Designing a nanobody against ribosomal protein bL21

The target is large ribosomal subunit protein bL21 from Chloroflexota bacterium: MGYAVFATGGKQYRVSPGDVIEVDRLDAEASGSMTFADVLLVSDEDGVHVGQPTVDGASVEASVLEHVRGRKIRIFTYRASKRRRRRMGHRQELTRVRIDSISAQPA

The starting binder is a nanobody, numbered sequentially along its chain: EVQLVESGGGLVQAGGSLRLSCAASGSISDALMVGWYRQAPGKQRVVVASILFDGFIAYSNSVKGRFTISRDNAKNTVYLQMNSLKPEDTAVYYCWLATRSLREYWGQGTQVTVSS

Structure prediction before any mutation:
């Protein structure tokens, strides 16, 4: 089973086909497809291909499932059973995607 | 720059065990990936086991259930415990590290020979 690591929004994600992940909100339309081209490495049965800085010819194809509000991004937890306090009302916007395939060129 | 030095190779009977160690000259805690490759005579170097930056561990199908990769970040050391060894595991085993800047470093290799 292969996997890849790609970068988007300054973050890195390890994925395999079939995974569902949440990334920082993207400008892609819901139910559309998208391609992550900033692939840092790809693993297959024969080895790991490390990019310089990206793996030439590699891409991760994904389906955009939905745009959602994610977890809070503050440094402490608001006690939800009482009342909201401080920065409780802001949530990170995310995009859920399903990884459809990983394409790679052999080194 | 990171230097990697393997140890623990040798000759072992089929069914036996060996533990490989890889000492790194620098910190491995921030590595994108660390792992082990092997190269059998006349064959390409292939991945055996790896630990990614998020702790995910992957094994080649041929070693699953028999080999265990681990690391000790305080000692900057990566290990490969090899159990139930088979003649087809005979190879030079290389320690390997990829940094987050995508630099790769390789050890010089340690020979593992499994006799039937």

All structures and binding outcomes described here are computed predictions, not measurements.

1. Q: The starting binder has no reliable pose on the target, so no contacts can be assigned. What do A31V and L32T in CDR1 and A58V in CDR2 do? A: They are predicted to improve binding and are carried forward. Binder T32 rests against target Q12 and L40, and binder V58 against target V48, while binder V31 makes no lasting contact. A smaller residue at 32 and more nonpolar surface at 58 may help the binder settle, but neither is tested alone.

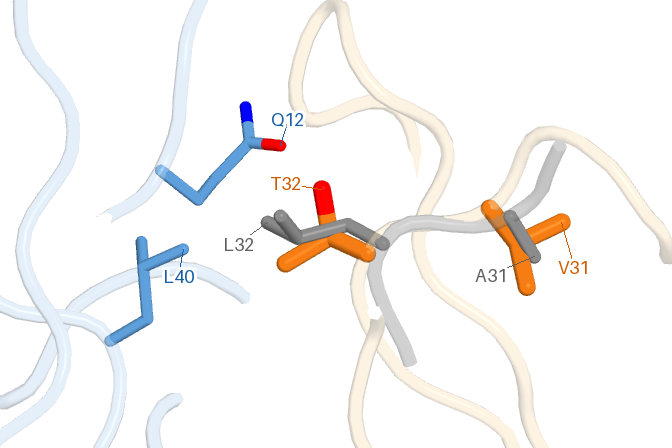
L32T and A31V near target Q12 and L40, with the old binder laid onto the new pose; old side chains are gray, new ones orange and target residues blue. In every panel, a dashed line is a polar contact in that particular model; some don't hold up in repeat predictions, and the text doesn't count them.

2. Q: Binder T32 touches target Q12 and L40, and E104 in CDR3 touches target Q52. How do T32H and E104F fare? A: The variant is predicted to bind worse and is dropped. It has no dependable pose, so contacts cannot explain the result. Histidine may be too bulky for threonine's place.

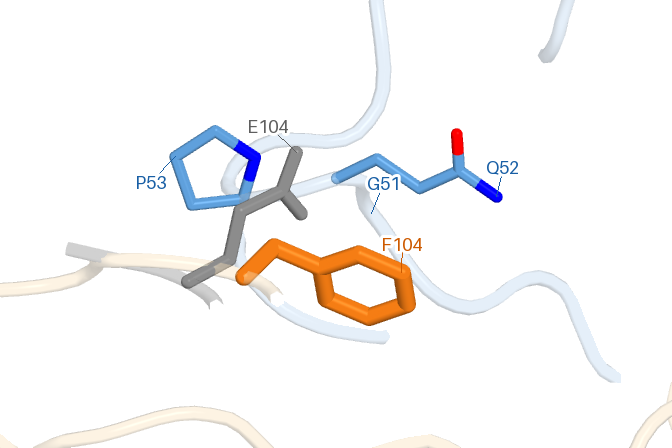
E104F beside target G51, Q52 and P53.

3. Q: Binder M33 in CDR1 lies against target L40 and V50, and L102 in CDR3 against target L40 and P53. What follows from M33T and L102D? A: Predicted binding weakens greatly, and the pair is discarded. No clear pose remains. Shortening one side chain and charging the other probably removes the nonpolar cover that suits target L40.

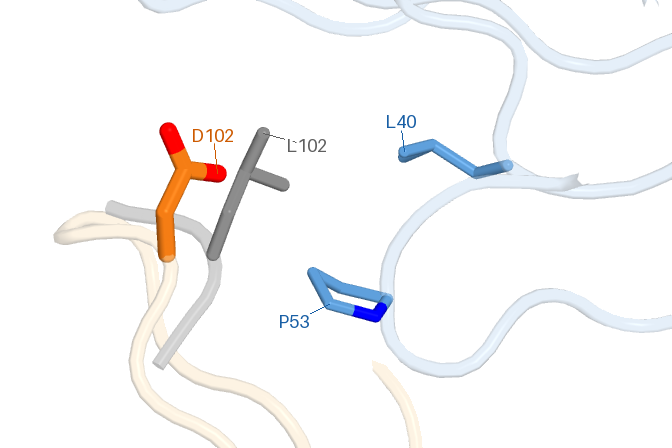
L102D near target L40 and P53, with the variant laid onto the earlier pose.

4. Q: Binder L52 contacts target L41, binder V58 contacts target V48, and binder R100 grazes target G10 and Q12. What about L52I, V58L and R100E? A: This design is far inferior by the score and is set aside. Its placement is uncertain. Even similar nonpolar residues differ in shape, but the charge reversal at 100 could equally be responsible.

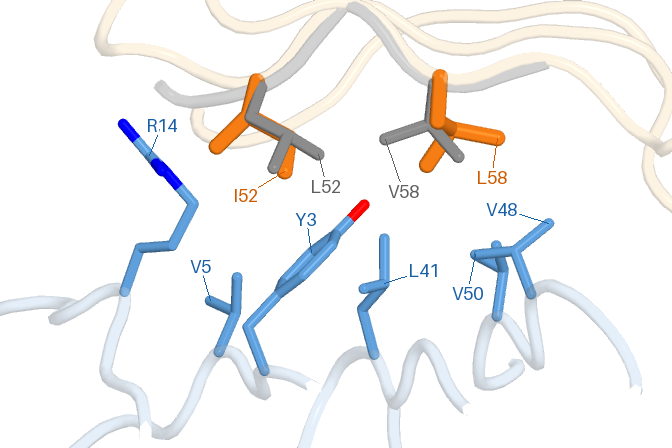
V58L and L52I, superimposed on the earlier pose, near target Y3, V5, R14, L41, V48 and V50.

5. Q: In CDR3, A98 has no stable contact and E104 lies against target Q52. What happens with A98M and E104F? A: They are predicted to strengthen binding greatly, and both join the best design so far. Binder M98 reaches target L40 and P53, and binder F104 covers target G51 and Q52. Binder framework residue V47 now meets target V48, while binder M33 leaves target V50 and binder L52 loosens from target L41. Methionine plausibly fills an empty nonpolar space. E104F also appears in round 2, so the different outcomes seem to depend on its companion replacement.

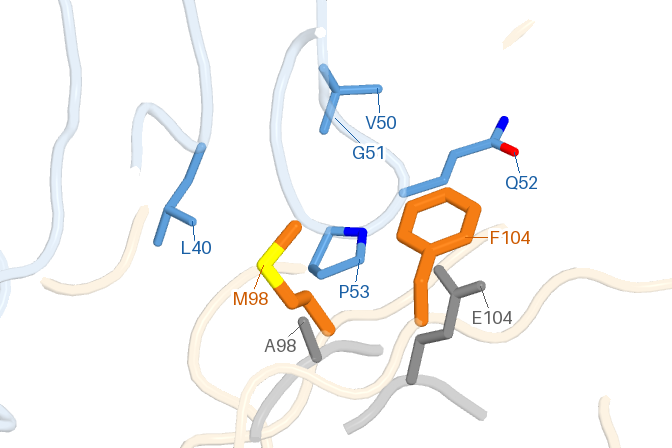
E104F and A98M with target L40, V50, G51, Q52 and P53.

6. Q: Binder L52 now only brushes target Y3, V5, R14 and L41, and binder D54 forms a salt bridge with target R14. What comes of L52F and D54S? A: The pair is predicted to impair binding severely and is not kept. The pose becomes unreliable. Serine cannot supply the negative charge that complements arginine, and phenylalanine may crowd its neighbours.

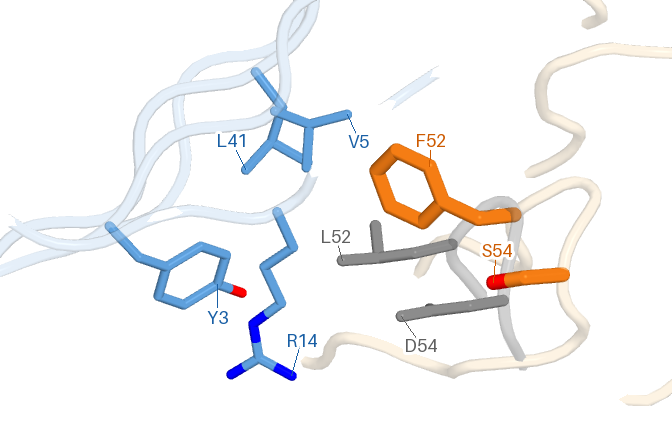
L52F and D54S near target Y3, V5, R14 and L41.

7. Q: Binder L52 has those same light contacts, and binder L102 sits on target L40 and P53. How do L52G and L102I compare? A: The variant is predicted to bind far worse, so both leucines stay. No trustworthy pose shows why. Glycine may make CDR2 too flexible, or isoleucine, which branches closer to the backbone, may fit poorly.

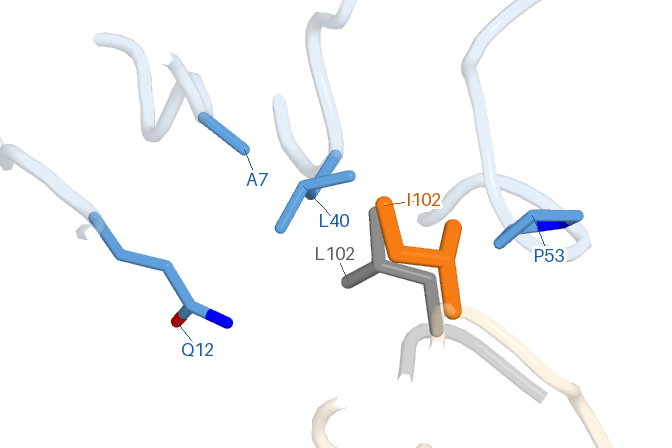
L102I, placed on the earlier pose, near target A7, Q12, L40 and P53.

8. Q: Binder T32 touches and hydrogen-bonds to target Q12, while binder D54 pairs with target R14. What is the effect of T32A and D54Y? A: They are predicted to weaken binding sharply and are left behind. The binder finds no convincing position. Alanine lacks the hydroxyl and tyrosine the charge that these contacts use. As in round 6, losing the salt bridge is a plausible cause.

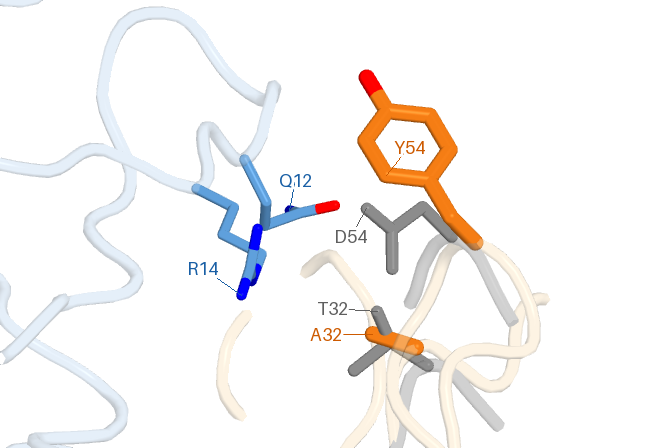
T32A and D54Y with target Q12 and R14.

9. Q: Binder M33 touches target L40, binder F56 leans on target R14, and binder L102 meets target L40 and P53. What do M33H, F56K and L102I bring? A: The result is much inferior by the score and is discarded. With no settled pose, the reasons are tentative: histidine brings polarity to a nonpolar patch, lysine puts positive charge near an arginine, and isoleucine may again misfit.

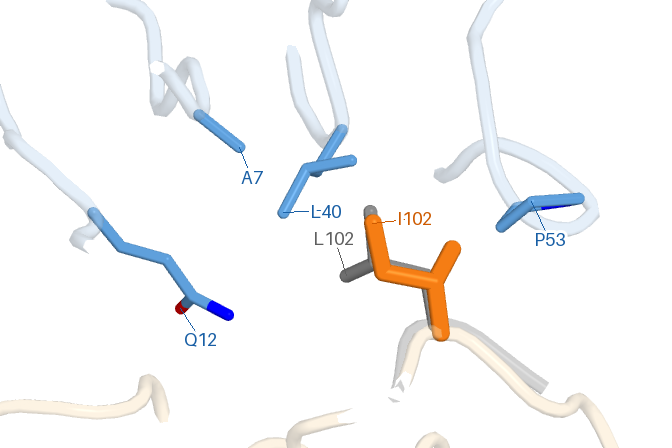
L102I beside target A7, Q12, L40 and P53, with the variant overlaid on the earlier pose.

10. Q: Binder M33 rests on target L40, and binder V58 on target V48. What happens with M33W and V58Y? A: Binding is predicted to be far worse, and neither is retained. Binder W33 contacts target V5, L40 and L41 and hydrogen-bonds to target Q12, while binder Y58 stays on target V48. However, binder T32 loses its hydrogen bond to target Q12, and binder L102 loses target P53. The large rings may make their contacts by displacing their neighbours.

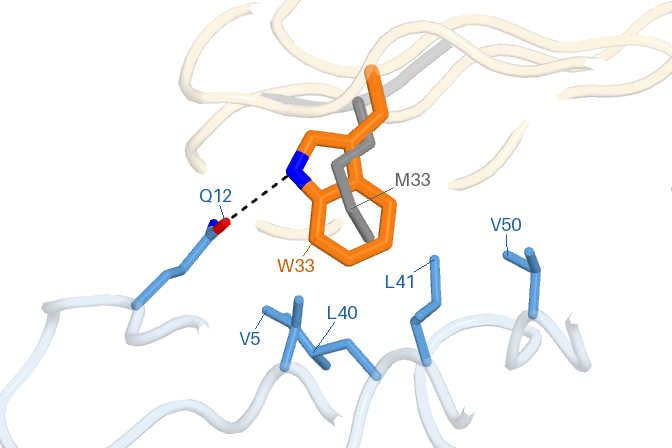
M33W among target V5, Q12, L40, L41 and V50.

11. Q: Binder F56 contacts target R14, binder L102 contacts target L40 and P53, and binder F104 contacts target G51 and Q52. How do F56H, L102W and F104K perform? A: They are predicted to impair binding greatly and are dropped. Binder H56 still touches target R14, binder W102 spreads over target A7, D38, L40 and P53, and binder K104 hydrogen-bonds to the backbone of target G51. That bond may not repay the lost aromatic packing, and tryptophan may be oversized, though the contacts single out no cause.

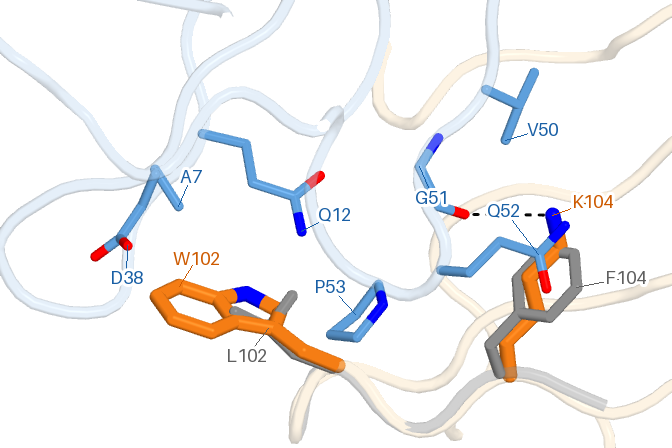
L102W and F104K near target A7, D38, G51, Q52 and P53.

12. Q: With binder F56 on target R14 and binder F104 on target G51 and Q52, what do F56Y and F104Y change? A: Predicted binding is about the same, and the best design so far keeps its phenylalanines. Binder Y56 touches target Y3 as well as R14, while binder Y104 keeps only target Q52. The rings probably preserve the main packing, with no net benefit from the hydroxyls.

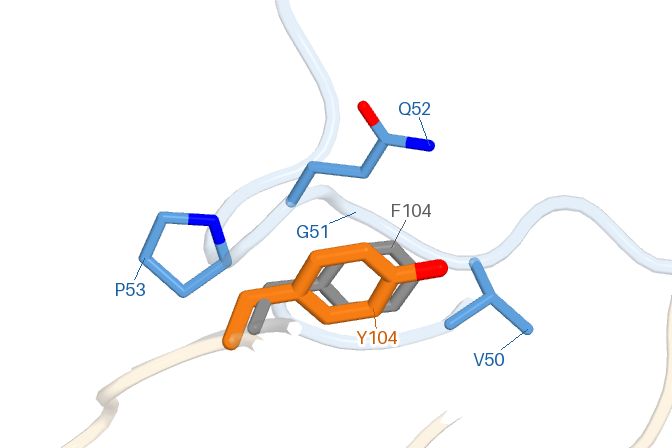
F104Y alongside target V50, G51, Q52 and P53.

13. Q: Binder T32 hydrogen-bonds to target Q12, and binder M98 lies on target L40 and P53. What results from T32L and M98R? A: The variant is far inferior by the score and is not adopted. Binder L32 touches target Q12 without the bond. Binder R98 keeps methionine's partners and hydrogen-bonds to the backbone of target G51 and P53. Binder Y37 gains a hydrogen bond to target Q52, binder F104 shifts from target G51 to V50, and binder L102 loses target P53. Burying a charge here may cost more than the new bonds return.

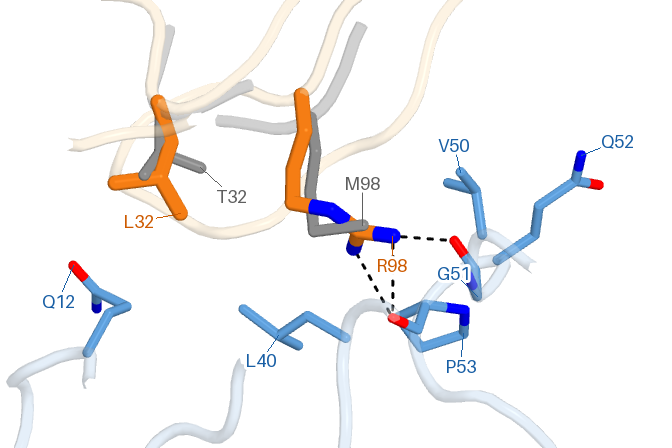
M98R and T32L with target Q12, L40, G51 and P53.

14. Q: Neither I57 in CDR2 nor R103 in CDR3 touches the target consistently. What do I57L and R103D do? A: They are predicted to improve binding and enter the best design so far. Neither new residue makes a steady contact. Binder R100, however, gains hydrogen bonds to target Q12, including a backbone bond, while binder T32 loses its bond there and binder F104 leaves target G51. The benefit is probably indirect, through loop shape or overall charge.

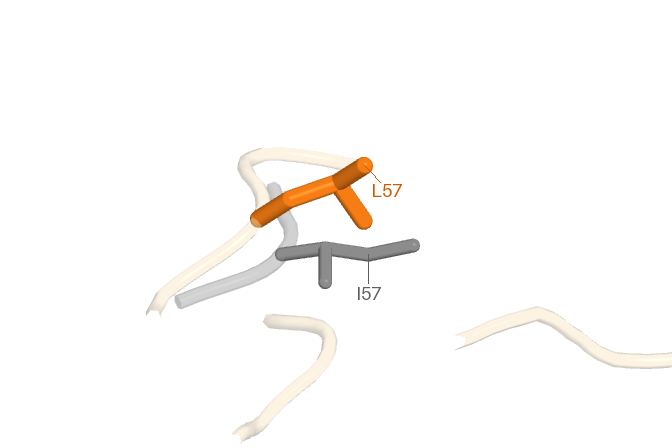
I57L, with no target residue close enough to be drawn.

15. Q: Binder L52 now rests against target R14, and binder F104 against target Q52. How do L52F and F104R fare? A: The design is predicted to bind much worse and is set aside. Binder F52 meets target V5 and L41, and binder R104 meets target P53. Meanwhile, binder M33 loses target L40 and L41, and binder F53 loses target V5. The new ring seems to compete for its neighbours' surface, although the arginine may also contribute.

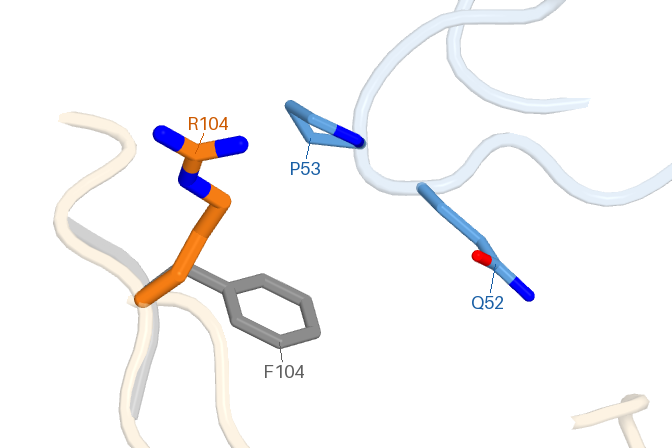
F104R near target Q52 and P53, with the old binder laid onto the new pose.

16. Q: Binder T32 touches target Q12, and binder R100 hydrogen-bonds to it. What follows from T32A and R100L? A: They are predicted to weaken binding and are not kept. Binder A32 still contacts target Q12, but binder L100 only skims it. The lost hydrogen bonds are the likeliest reason, since glutamine's amide suits a polar partner.

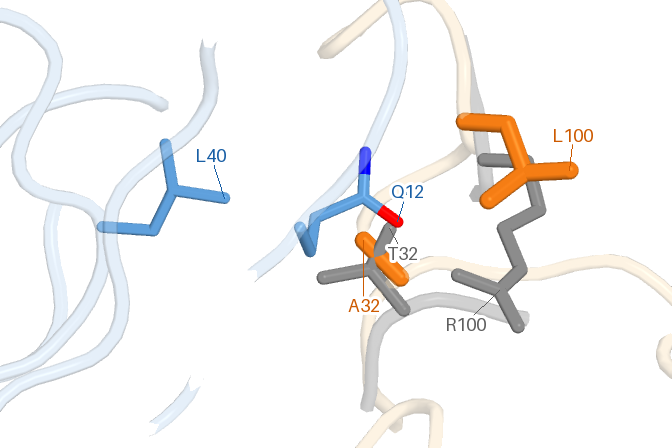
T32A and R100L beside target Q12 and L40.

17. Q: Binder L52 contacts target R14, binder M98 contacts target L40 and P53, and binder F104 contacts target Q52. What about L52E, M98Y and F104Y? A: Together they are predicted to impair binding severely and are dropped. Binder E52 forms a salt bridge with target R14 and touches and hydrogen-bonds to target Y3. Binder Y98 lies on target L40, V50 and P53 and hydrogen-bonds to the nearby target backbone, while binder Y104 adds target P53. Yet binder V58 loses target V48, and binder R100 loses its bonds to target Q12, although binder T32 regains its own. Since F104Y appears tolerated in round 12, the other replacements more likely disturb the fit.

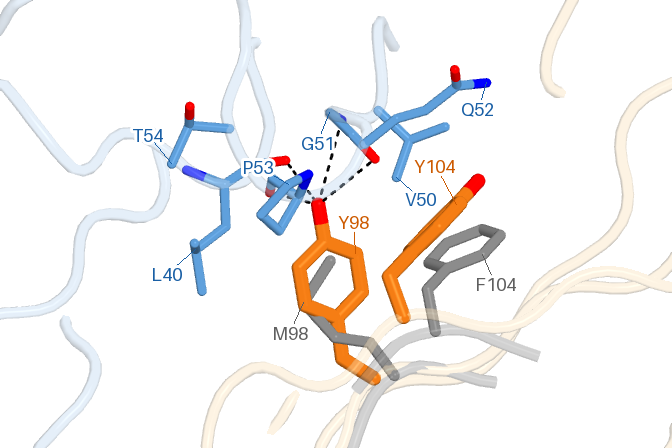
M98Y and F104Y with target L40, V50, G51, Q52 and P53.

18. Q: Binder D54 forms its salt bridge with target R14, and binder L102 lies on target L40 and P53. What is the effect of D54N and L102P? A: Predicted binding is far weaker, and neither is carried forward. Binder N54 has no lasting contact, while binder P102 keeps leucine's partners. Binder R100 loses a hydrogen bond to target Q12 as binder T32 and T99 gain bonds to it. The missing salt bridge is a likely cause, though proline may also strain CDR3.

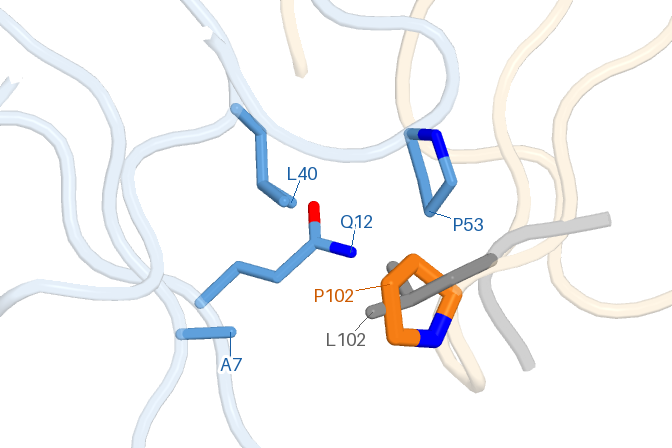
L102P near target A7, Q12, L40 and P53.

The best design overall comes from round 14 and is predicted to bind far better than the start. It carries A31V, L32T, I57L, A58V, A98M, R103D and E104F.

Its sequence is: EVQLVESGGGLVQAGGSLRLSCAASGSISDVTMVGWYRQAPGKQRVVVASILFDGFLVYSNSVKGRFTISRDNAKNTVYLQMNSLKPEDTAVYYCWLMTRSLDFYWGQGTQVTVSS

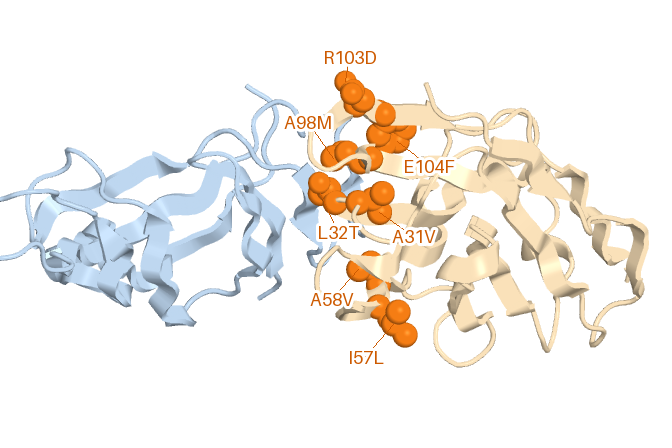
The whole final complex, with the target pale blue, the binder pale orange and side chains that differ from the start as orange spheres.

What does this target want from a binder? Because the replacements come in groups, preferences at single positions are inferences. The predictions favor medium-sized nonpolar side chains around target L40: binder M33, which also reaches target V5 and L41, and binder M98 and L102, which also cover target P53. Binder V47, V58 and W96 extend this nonpolar surface over target V48 and V50.

At target R14, they favor a negative charge at binder position 54, surrounded by binder L52, F53 and F56. At target Q12, they favor a small residue such as binder T32 and a hydrogen-bonding partner such as binder R100. Binder positions 56 and 104 suit phenylalanine or tyrosine, with 104 lying on target Q52.

The predictions disfavor designs that remove the charge at binder position 54, add charge at 98 or 102, put positive charge at 56 or 104, or bring bulky rings to 33, 52, 58, 98 or 102. Every variant that replaces binder L52 also fares poorly. Overall, they favor filling open nonpolar space while keeping the salt bridge to target R14 and a hydrogen bond to target Q12.